The target is a DUF3221 domain-containing protein from Paenibacillus, possibly a single domain of it: MKQSGTGERVLKKIIAAWLFMCMLTACTGPTSGGGDITILDKQLIGSTYWIVAEKTHSKEEGPVKIKVDNENTWNLLEVGRTYLSTYSYKSLDKGAKLLSVRHINEGQSATK

The starting antibody Fv, numbered sequentially along each chain, is: VH: EVQLVESGGVLVKPGGSLKLSCAASGFDFSEYNMSWVRQTPEKRLEWVATIYRVRNRKYYTDDVKGRFTVSRDNARNNLFLQMSHLRSEDTGIYYCSRQLYTDNLHFWGRGTTLTVSS VL: DIQMTQSPTSLSVSVGETVTITCRISENVDDDVAWYQQKEGKSPQLLVYAADELKDGVPSRFSGSGSGTQYSLKINSLQSEDFGNYYCQHGDVGRYTFGGGTKVEIK

Computed backbone of the complex, before any changes:
Amino acid sequence: MKQSGTGERVLKKIIAAWLFMCMLTACTGPTSGGGDITILDKQLIGSTYWIVAEKTHSKEEGPVKIKVDNENTWNLLEVGRTYLSTYSYKSLDKGAKLLSVRHINEGQSATK
Amino acid sequence: EVQLVESGGVLVKPGGSLKLSCAASGFDFSEYNMSWVRQTPEKRLEWVATIYRVRNRKYYTDDVKGRFTVSRDNARNNLFLQMSHLRSEDTGIYYCSRQLYTDNLHFWGRGTTLTVSS
Amino acid sequence: DIQMTQSPTSLSVSVGETVTITCRISENVDDDVAWYQQKEGKSPQLLVYAADELKDGVPSRFSGSGSGTQYSLKINSLQSEDFGNYYCQHGDVGRYTFGGGTKVEIK
Repeated sequence: MKQSGTGERVLKKIIAAWLFMCMLTACTGPTSGGGDITILDKQLIGSTYWIVAEKTHSKEEGPVKIKVDNENTWNLLEVGRTYLSTYSYKSLDKGAKLLSVRHINEGQSATK
Repeated sequence: EVQLVESGGVLVKPGGSLKLSCAASGFDFSEYNMSWVRQTPEKRLEWVATIYRVRNRKYYTDDVKGRFTVSRDNARNNLFLQMSHLRSEDTGIYYCSRQLYTDNLHFWGRGTTLTVSS
Repeated sequence: DIQMTQSPTSLSVSVGETVTITCRISENVDDDVAWYQQKEGKSPQLLVYAADELKDGVPSRFSGSGSGTQYSLKINSLQSEDFGNYYCQHGDVGRYTFGGGTKVEIK
């Protein structure tokens, strides 16, 4: 039995509207990112600690602002240094929150 | 004391090229991000370019991308703005400024005036 | 793109009056707002940063306030040396946006 296509058209319209709404809202769930970041600057705005960071593999996207909740972590981060990090964001151009950060030691992976 | 002295602003015809300089003294120039800001004849302030101390990373307002290049010489404490394909809209007073960690422009030079006119 | 709308465009006031200048911003900027004063024939000078922090040496008659999308500069008991242009500014990763300016002039 062949369907006349009416139900298929309605489903396609619902799917298209859903995809359009998702694009309009930029799919608001948080995203986790990670990788090598280089600290370009450290900022203190009121009581909020920020780093300005460049993603090593996405330099053309420009720097991003990453909130650092832990003051001691922020104090120990060094401008000009590259770190292995994870961070969360809703829209990366609106800023992110630092989840983890650790040193990258170029010699460690070459220890034999 | 901190001093920033801009120079090189002159009258230039549309389509022309010009290099502005900013001489810095009284601080460790290599440790600071630096910016160019221009003021239009209507007294509006417009950010033009920033150069970071880290790896000399450079950012420009959309208006000037592909036409302007910011650069620095840390050995001689100089900031530069190389401009090409100049337009009448580029007319204004050009200031160099030192960025502060609180994301603002703490010290400003005296400015140099660029006029782009036929 | 962030838009910053500064109001009023101009004020005509007398010495001793209180002045309030407002900066409305198209999105939340996490208090990363600065205020500058420019006197005639001079370069701009920083007054306030981080929305409400007074730069060292700026008279206490100046104050900043606000949060979110709206920020204000207040000048209590305006003095003759306070006439000039005032600008708000937001910083975004070494990219700066300025308000259109407010001219404060003698009545």

All structures and binding effects described here are computed, and none has been measured.

The first design, heavy-chain Y52A + R57L, is predicted to weaken binding greatly, and no reliable bound structure emerges. In the starting Fv, Y52 rests against target L40 and V52, while R57 forms a salt bridge with target E54 and a hydrogen bond to the K59 backbone. Alanine lacks the ring and leucine the charge, so either loss could be responsible. The starting Fv remains the working design.

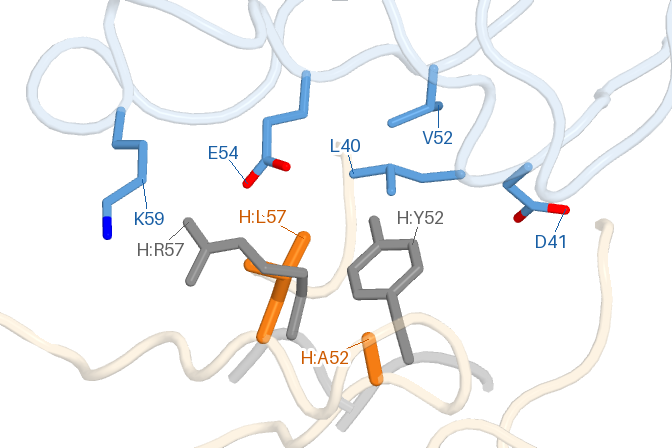
Heavy-chain Y52A + R57L near target L40, D41, V52, E54 and K59, with old side chains gray, new ones orange and target residues blue. Here and below, any dashes link polar atoms that lie close in one sampled model; the description keeps to bonds found in a majority of the models.

Heavy-chain Y52N + light-chain V93D comes out far behind in the prediction, again without a dependable pose. Y52 covers target L40 and V52, and V93 lies against target V52 and P63. Both substitutions bring polar groups to nonpolar surfaces, a plausible penalty that cannot be divided between them.

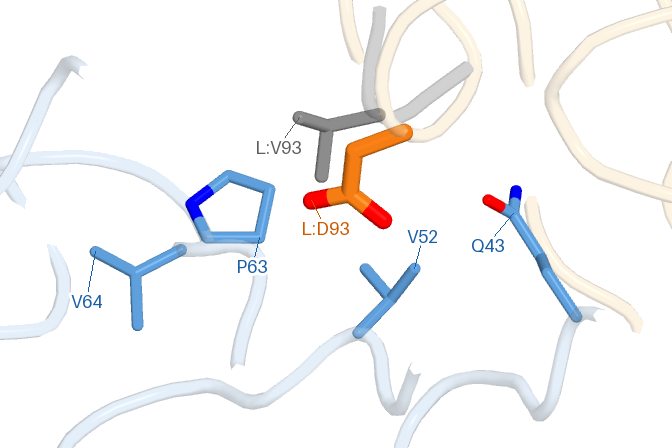
Light-chain V93D, laid onto the earlier design's pose, with target Q43, V52, P63 and V64.

With heavy-chain N33R + Y52Q + R53L, the modelled interface deteriorates sharply, and the Fv cannot be placed with confidence. Originally, N33 hydrogen-bonds to target D41 and R53 leans on target V79. Arginine could in principle pair with D41, and leucine could suit V79, but any such benefit is outweighed in a design that also gives up the Y52 ring.

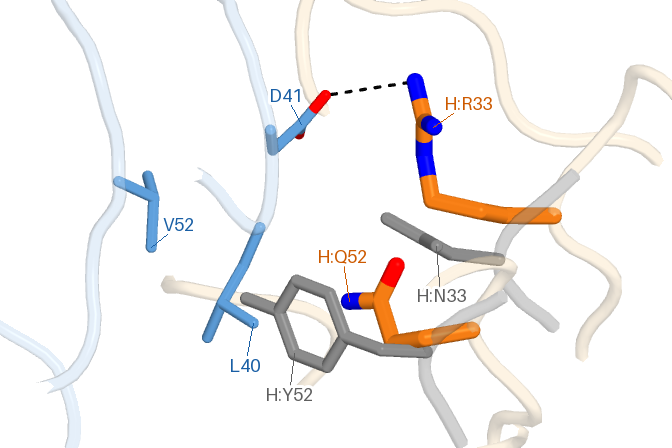
Heavy-chain N33R + Y52Q with target L40, D41 and V52.

Light-chain V93I leaves predicted binding essentially unchanged. Isoleucine keeps the contacts with target V52 and P63 and reaches further, to V64 and K65. The site evidently has room for a larger side chain, but extra nonpolar contact alone brings no clear gain, and valine stays.

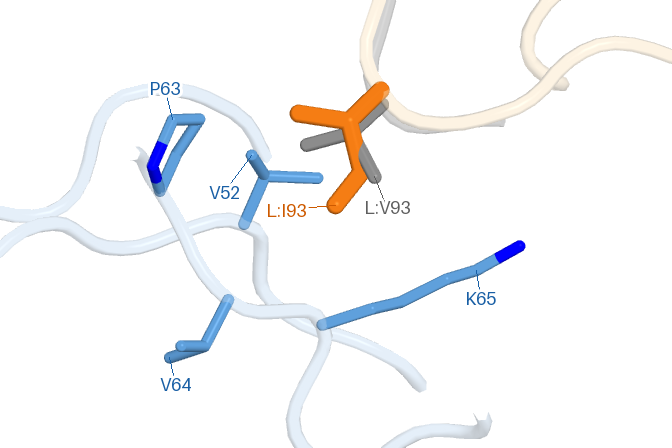
Light-chain V93I with target V52, P63, V64 and K65.

Heavy-chain Y52W + T102M is about level with the working design by the score. Tryptophan preserves the packing on target L40 and V52 and adds P63. Methionine meets target Q43, W50, V52 and K65, whereas threonine only grazes L44 and I45. Nearby, heavy-chain R55 and Y59 find new hydrogen bonds, but R55 loses its bond to target T38, R57 loses its bond to the K59 backbone, and Y101 no longer packs against target L44. These changes may cancel. The pair is not kept, although it suggests that position 52 accepts another large aromatic residue.

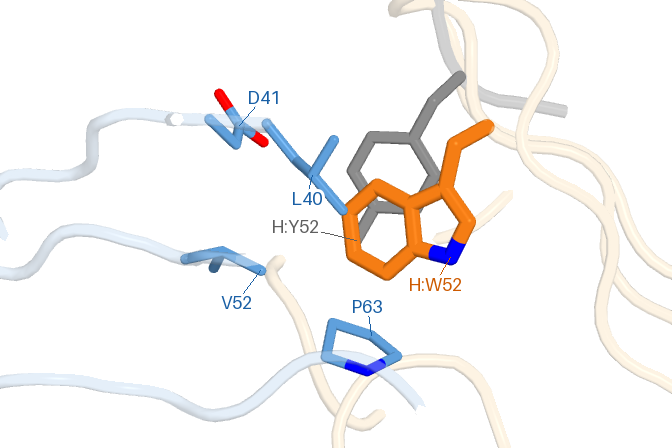
Heavy-chain Y52W with target L40, D41, V52 and P63.

Heavy-chain Q99K is expected to have little effect on affinity. Glutamine makes only marginal contact with target D41, and lysine forms a salt bridge with it. The cost of stripping water from both charges may offset their attraction. The working design is unchanged.

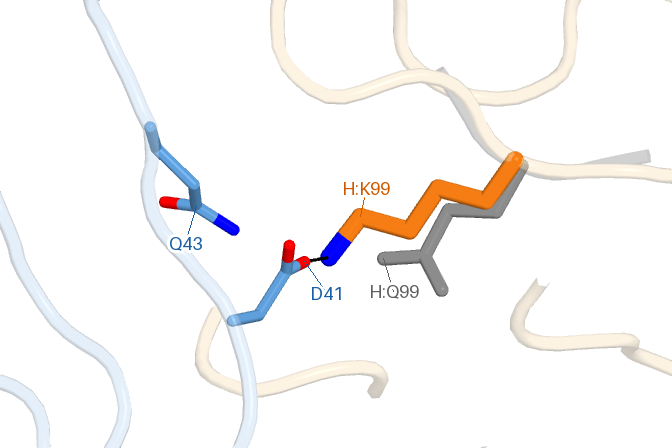
Heavy-chain Q99K with target D41 and Q43.

Heavy-chain D103N + light-chain V33L is predicted to strengthen binding and becomes the working design. Asparagine packs against and hydrogen-bonds to target Q43 just as aspartate does, and neither residue at light-chain 33 touches the target consistently. The contacts therefore do not explain the gain. A neutral amide may be easier to bury than a carboxylate, or leucine may support its loop better from within.

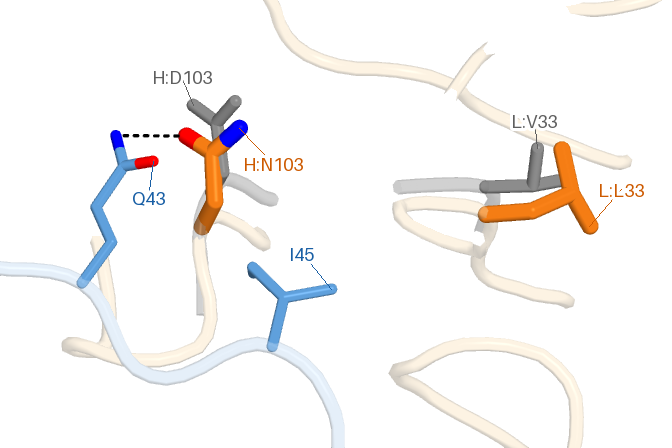
Heavy-chain D103N + light-chain V33L with target Q43 and I45.

Light-chain D52S makes no appreciable difference to the prediction. Neither side chain has a stable contact with the target, and the accompanying loss of packing between light-chain V93 and target V52 appears to cost little. The substitution is not carried forward.

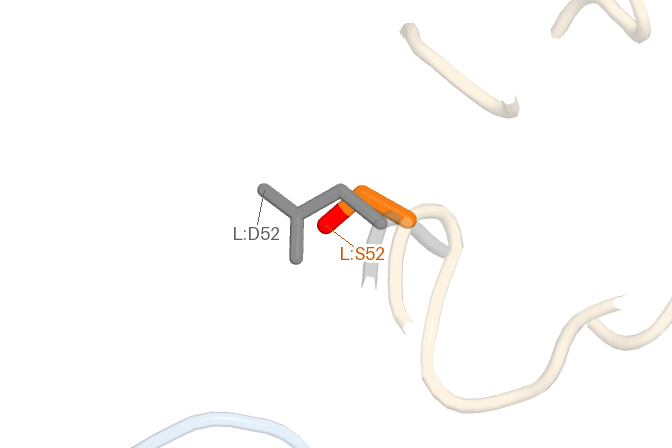
Light-chain D52S, with no target residue close enough to be drawn.

The modelled interface improves with heavy-chain T102S + light-chain E53N + V93R, and all three enter the working design. Arginine retains the packing of valine on target V52 and P63, extends to V64 and K65, and hydrogen-bonds to the backbones of target P63 and D93. Isoleucine covers the same residues without benefit, so the polar tip of arginine is a plausible contributor, though it is not tested alone. S102, like threonine, merely brushes target L44 and I45, and N53 loses a faint contact with target G46. Elsewhere, the salt bridge to target K65 passes from light-chain D32 to D92. Heavy-chain Y101 loses its backbone hydrogen bond with target L44, and N103 its packing on Q43.

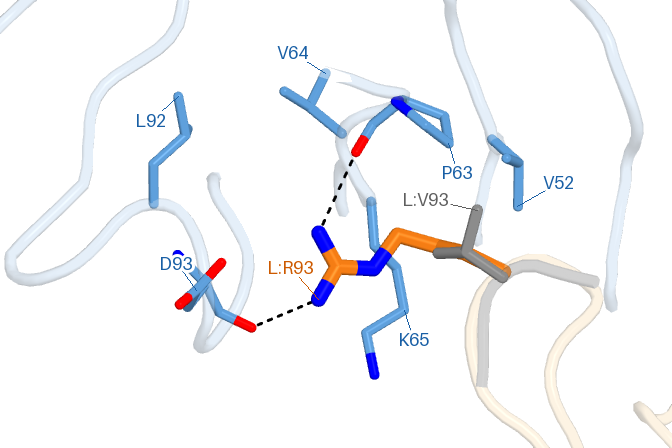
Light-chain V93R with target V52, P63, V64, K65, L92 and D93.

Heavy-chain N33Y is expected to reduce affinity substantially. On contacts alone it looks attractive: tyrosine keeps the hydrogen bond to target D41, packs against that residue and adds a bond to the L40 backbone. However, heavy-chain Q99 loses the hydrogen bond it now makes to D41, and R57 stops packing on target E54. Heavy-chain R55 gains a salt bridge with E54 but comes close to the like charge of target K59. The bulky ring probably disturbs its neighbors more than its own contacts can repay, and asparagine stays.

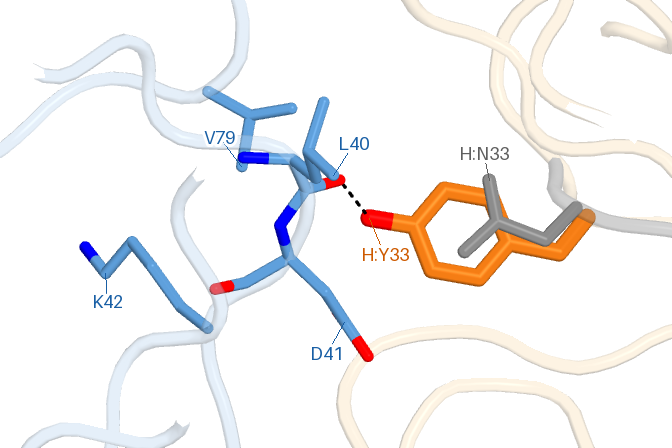
Heavy-chain N33Y with target L40, D41, K42 and V79.

Heavy-chain Q99I + Y101N comes out ahead in the prediction and is adopted. Isoleucine gives up the hydrogen bond to target D41 and makes no steady contact of its own. N101 restores the backbone-to-backbone hydrogen bond with target L44 that Y101 has lost. Heavy-chain N103 also packs on target Q43 again, while light-chain D92 loses its salt bridge with K65. Because the restored bond involves only main-chain atoms, the pair may help by seating CDR-H3 better against the target strand.

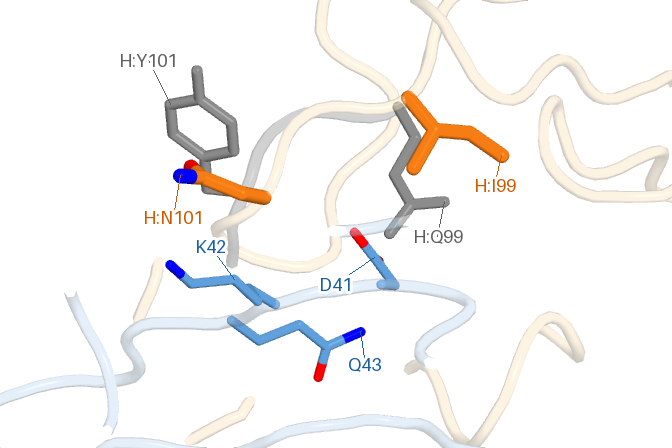
Heavy-chain Q99I + Y101N with target D41, K42 and Q43.

With heavy-chain R57K, expected affinity stays about the same. Lysine reproduces both the packing and the salt bridge with target E54, suggesting that either long, positive side chain serves here. The working design keeps arginine.

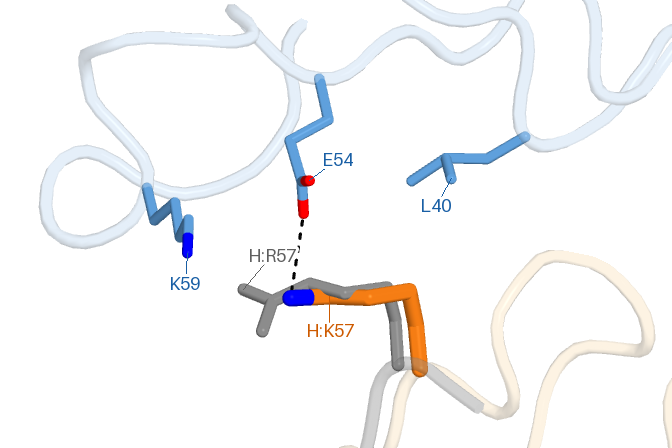
Heavy-chain R57K with target L40, E54 and K59.

Heavy-chain N103H is inferior by the score and is set aside. Histidine still packs against and hydrogen-bonds to target Q43, and heavy-chain S102 gains contact with that residue, but the backbone bond between N101 and target L44 disappears. The larger ring may shift the loop away from its preferred position on the strand.

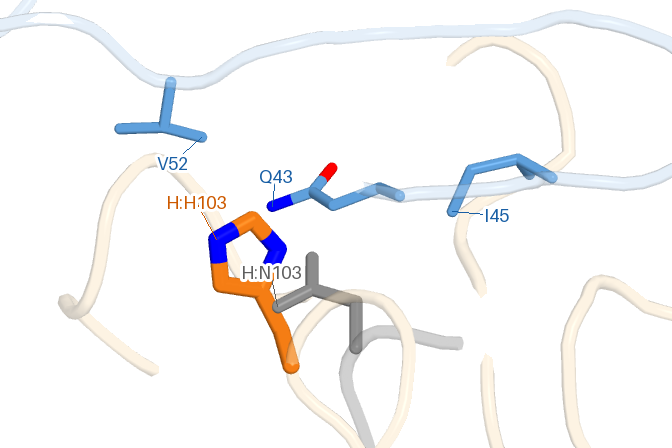
Heavy-chain N103H with target Q43, I45 and V52.

Heavy-chain L100S is expected to enhance affinity and joins the working design. Neither leucine nor serine contacts the target steadily, so the effect appears to be indirect. Heavy-chain S102 gains a hydrogen bond to the target L44 backbone, light-chain D30 packs against target W50, and heavy-chain R57 shifts its packing from target E54 to L40. A smaller residue at position 100 may let CDR-H3 settle into a closer fit.

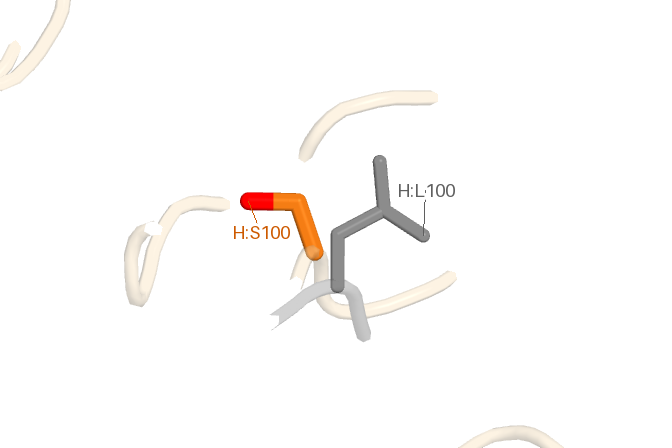
Heavy-chain L100S, with no target residue near enough to be drawn.

Heavy-chain Y52E + Y59P + N101Y is predicted to weaken binding severely and yields no trustworthy complex. In the working design, Y52 covers target L40, Y59 rests on target P63, and N101 pairs with the L44 backbone. Glutamate brings a charge to a nonpolar patch, while proline removes a ring and may distort the antibody strand. Tyrosine at 101 is compatible with a bound pose in earlier designs, which makes the other two substitutions the likelier causes.

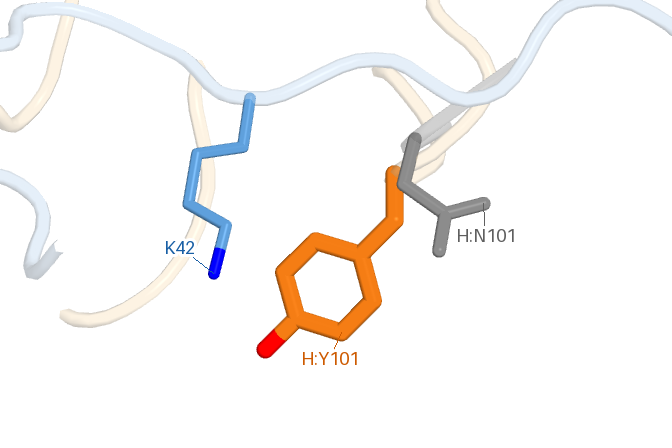
Heavy-chain N101Y, laid onto the earlier design's pose, with target K42.

Heavy-chain S102G + light-chain D32E + A50V falls far behind the working design in the prediction. Glycine loses the hydrogen bond that serine makes to the target L44 backbone and only skims D41 and Q43. E32 and V50 still touch target I45, but E32 lacks the salt bridge that D32 again makes with target K65. Also lost are the heavy-chain N101 bond with L44, N103 packing on Q43 and light-chain D30 packing on target W50. A more flexible loop and crowding around I45 could both contribute.

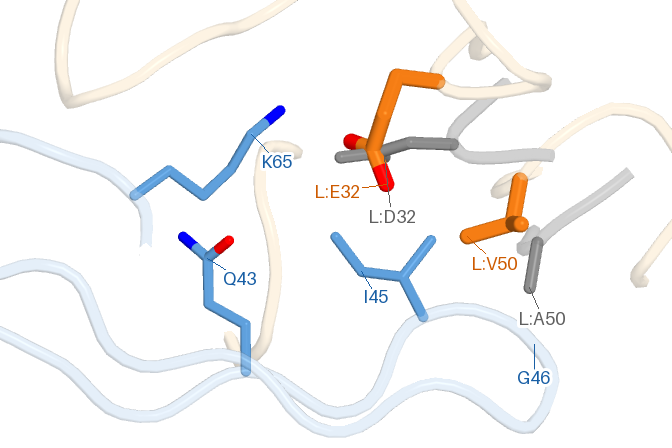
Light-chain D32E + A50V with target Q43, I45, G46 and K65.

Heavy-chain Y52G + R53Y + N101T is markedly inferior by the score, with no credible bound arrangement. It replaces residues that engage target L40, V79 and the L44 backbone, respectively. Their effects cannot be separated, but the result matches every other design that removes the aromatic ring at position 52.

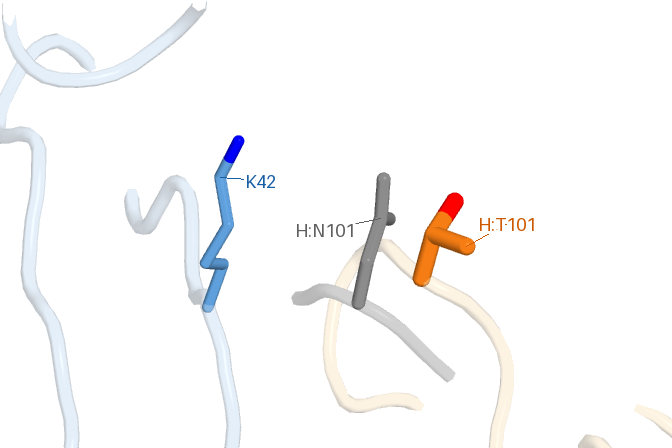
Heavy-chain N101T with target K42.

The best design overall is thus the one reached with L100S. It carries heavy-chain Q99I + L100S + Y101N + T102S + D103N and light-chain V33L + E53N + V93R, has a confidently modelled interface, and is predicted to bind far more strongly than the starting Fv.

Its sequence is: VH: EVQLVESGGVLVKPGGSLKLSCAASGFDFSEYNMSWVRQTPEKRLEWVATIYRVRNRKYYTDDVKGRFTVSRDNARNNLFLQMSHLRSEDTGIYYCSRISNSNNLHFWGRGTTLTVSS VL: DIQMTQSPTSLSVSVGETVTITCRISENVDDDLAWYQQKEGKSPQLLVYAADNLKDGVPSRFSGSGSGTQYSLKINSLQSEDFGNYYCQHGDRGRYTFGGGTKVEIK

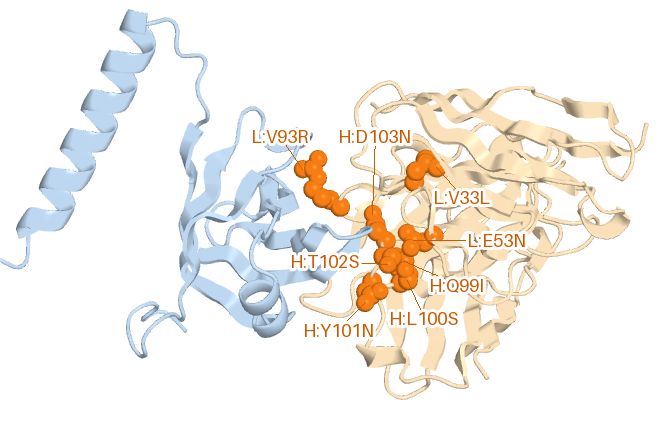
The whole final complex, with the target pale blue, the binder pale orange and side chains that differ from the start shown as orange spheres.

On this target, the predictions favor a binder that covers the nonpolar surface at L40, V79 and P63 while hydrogen-bonding along the strand at Q43 and L44. The heavy chain covers that surface with a large aromatic residue at 52, supported by R53, V54, R55 and Y59, and a long positive side chain at 57 pairs with target E54. Along the strand, small neutral polar residues are preferred at heavy-chain 100 to 103. N101 and S102 bond to the L44 backbone, N103 engages Q43, and S100 appears to help indirectly.

In the light chain, the favored design has arginine at 93, combining packing from target V52 to K65 with hydrogen bonds to the target backbone. D32 and A50 fit against target I45, D30 lies on W50, and the acidic D32 and E27 pair with target K65 and K94.

The predictions argue against tyrosine at heavy-chain 33 and histidine at 103. Less certainly, because these substitutions occur only in combinations, they also disfavor a nonaromatic residue at heavy-chain 52, and glycine at 102 together with larger residues at light-chain 32 and 50. An added contact or salt bridge is not sufficient in itself, and it is best avoided when it comes at the expense of the backbone pairing with target L44.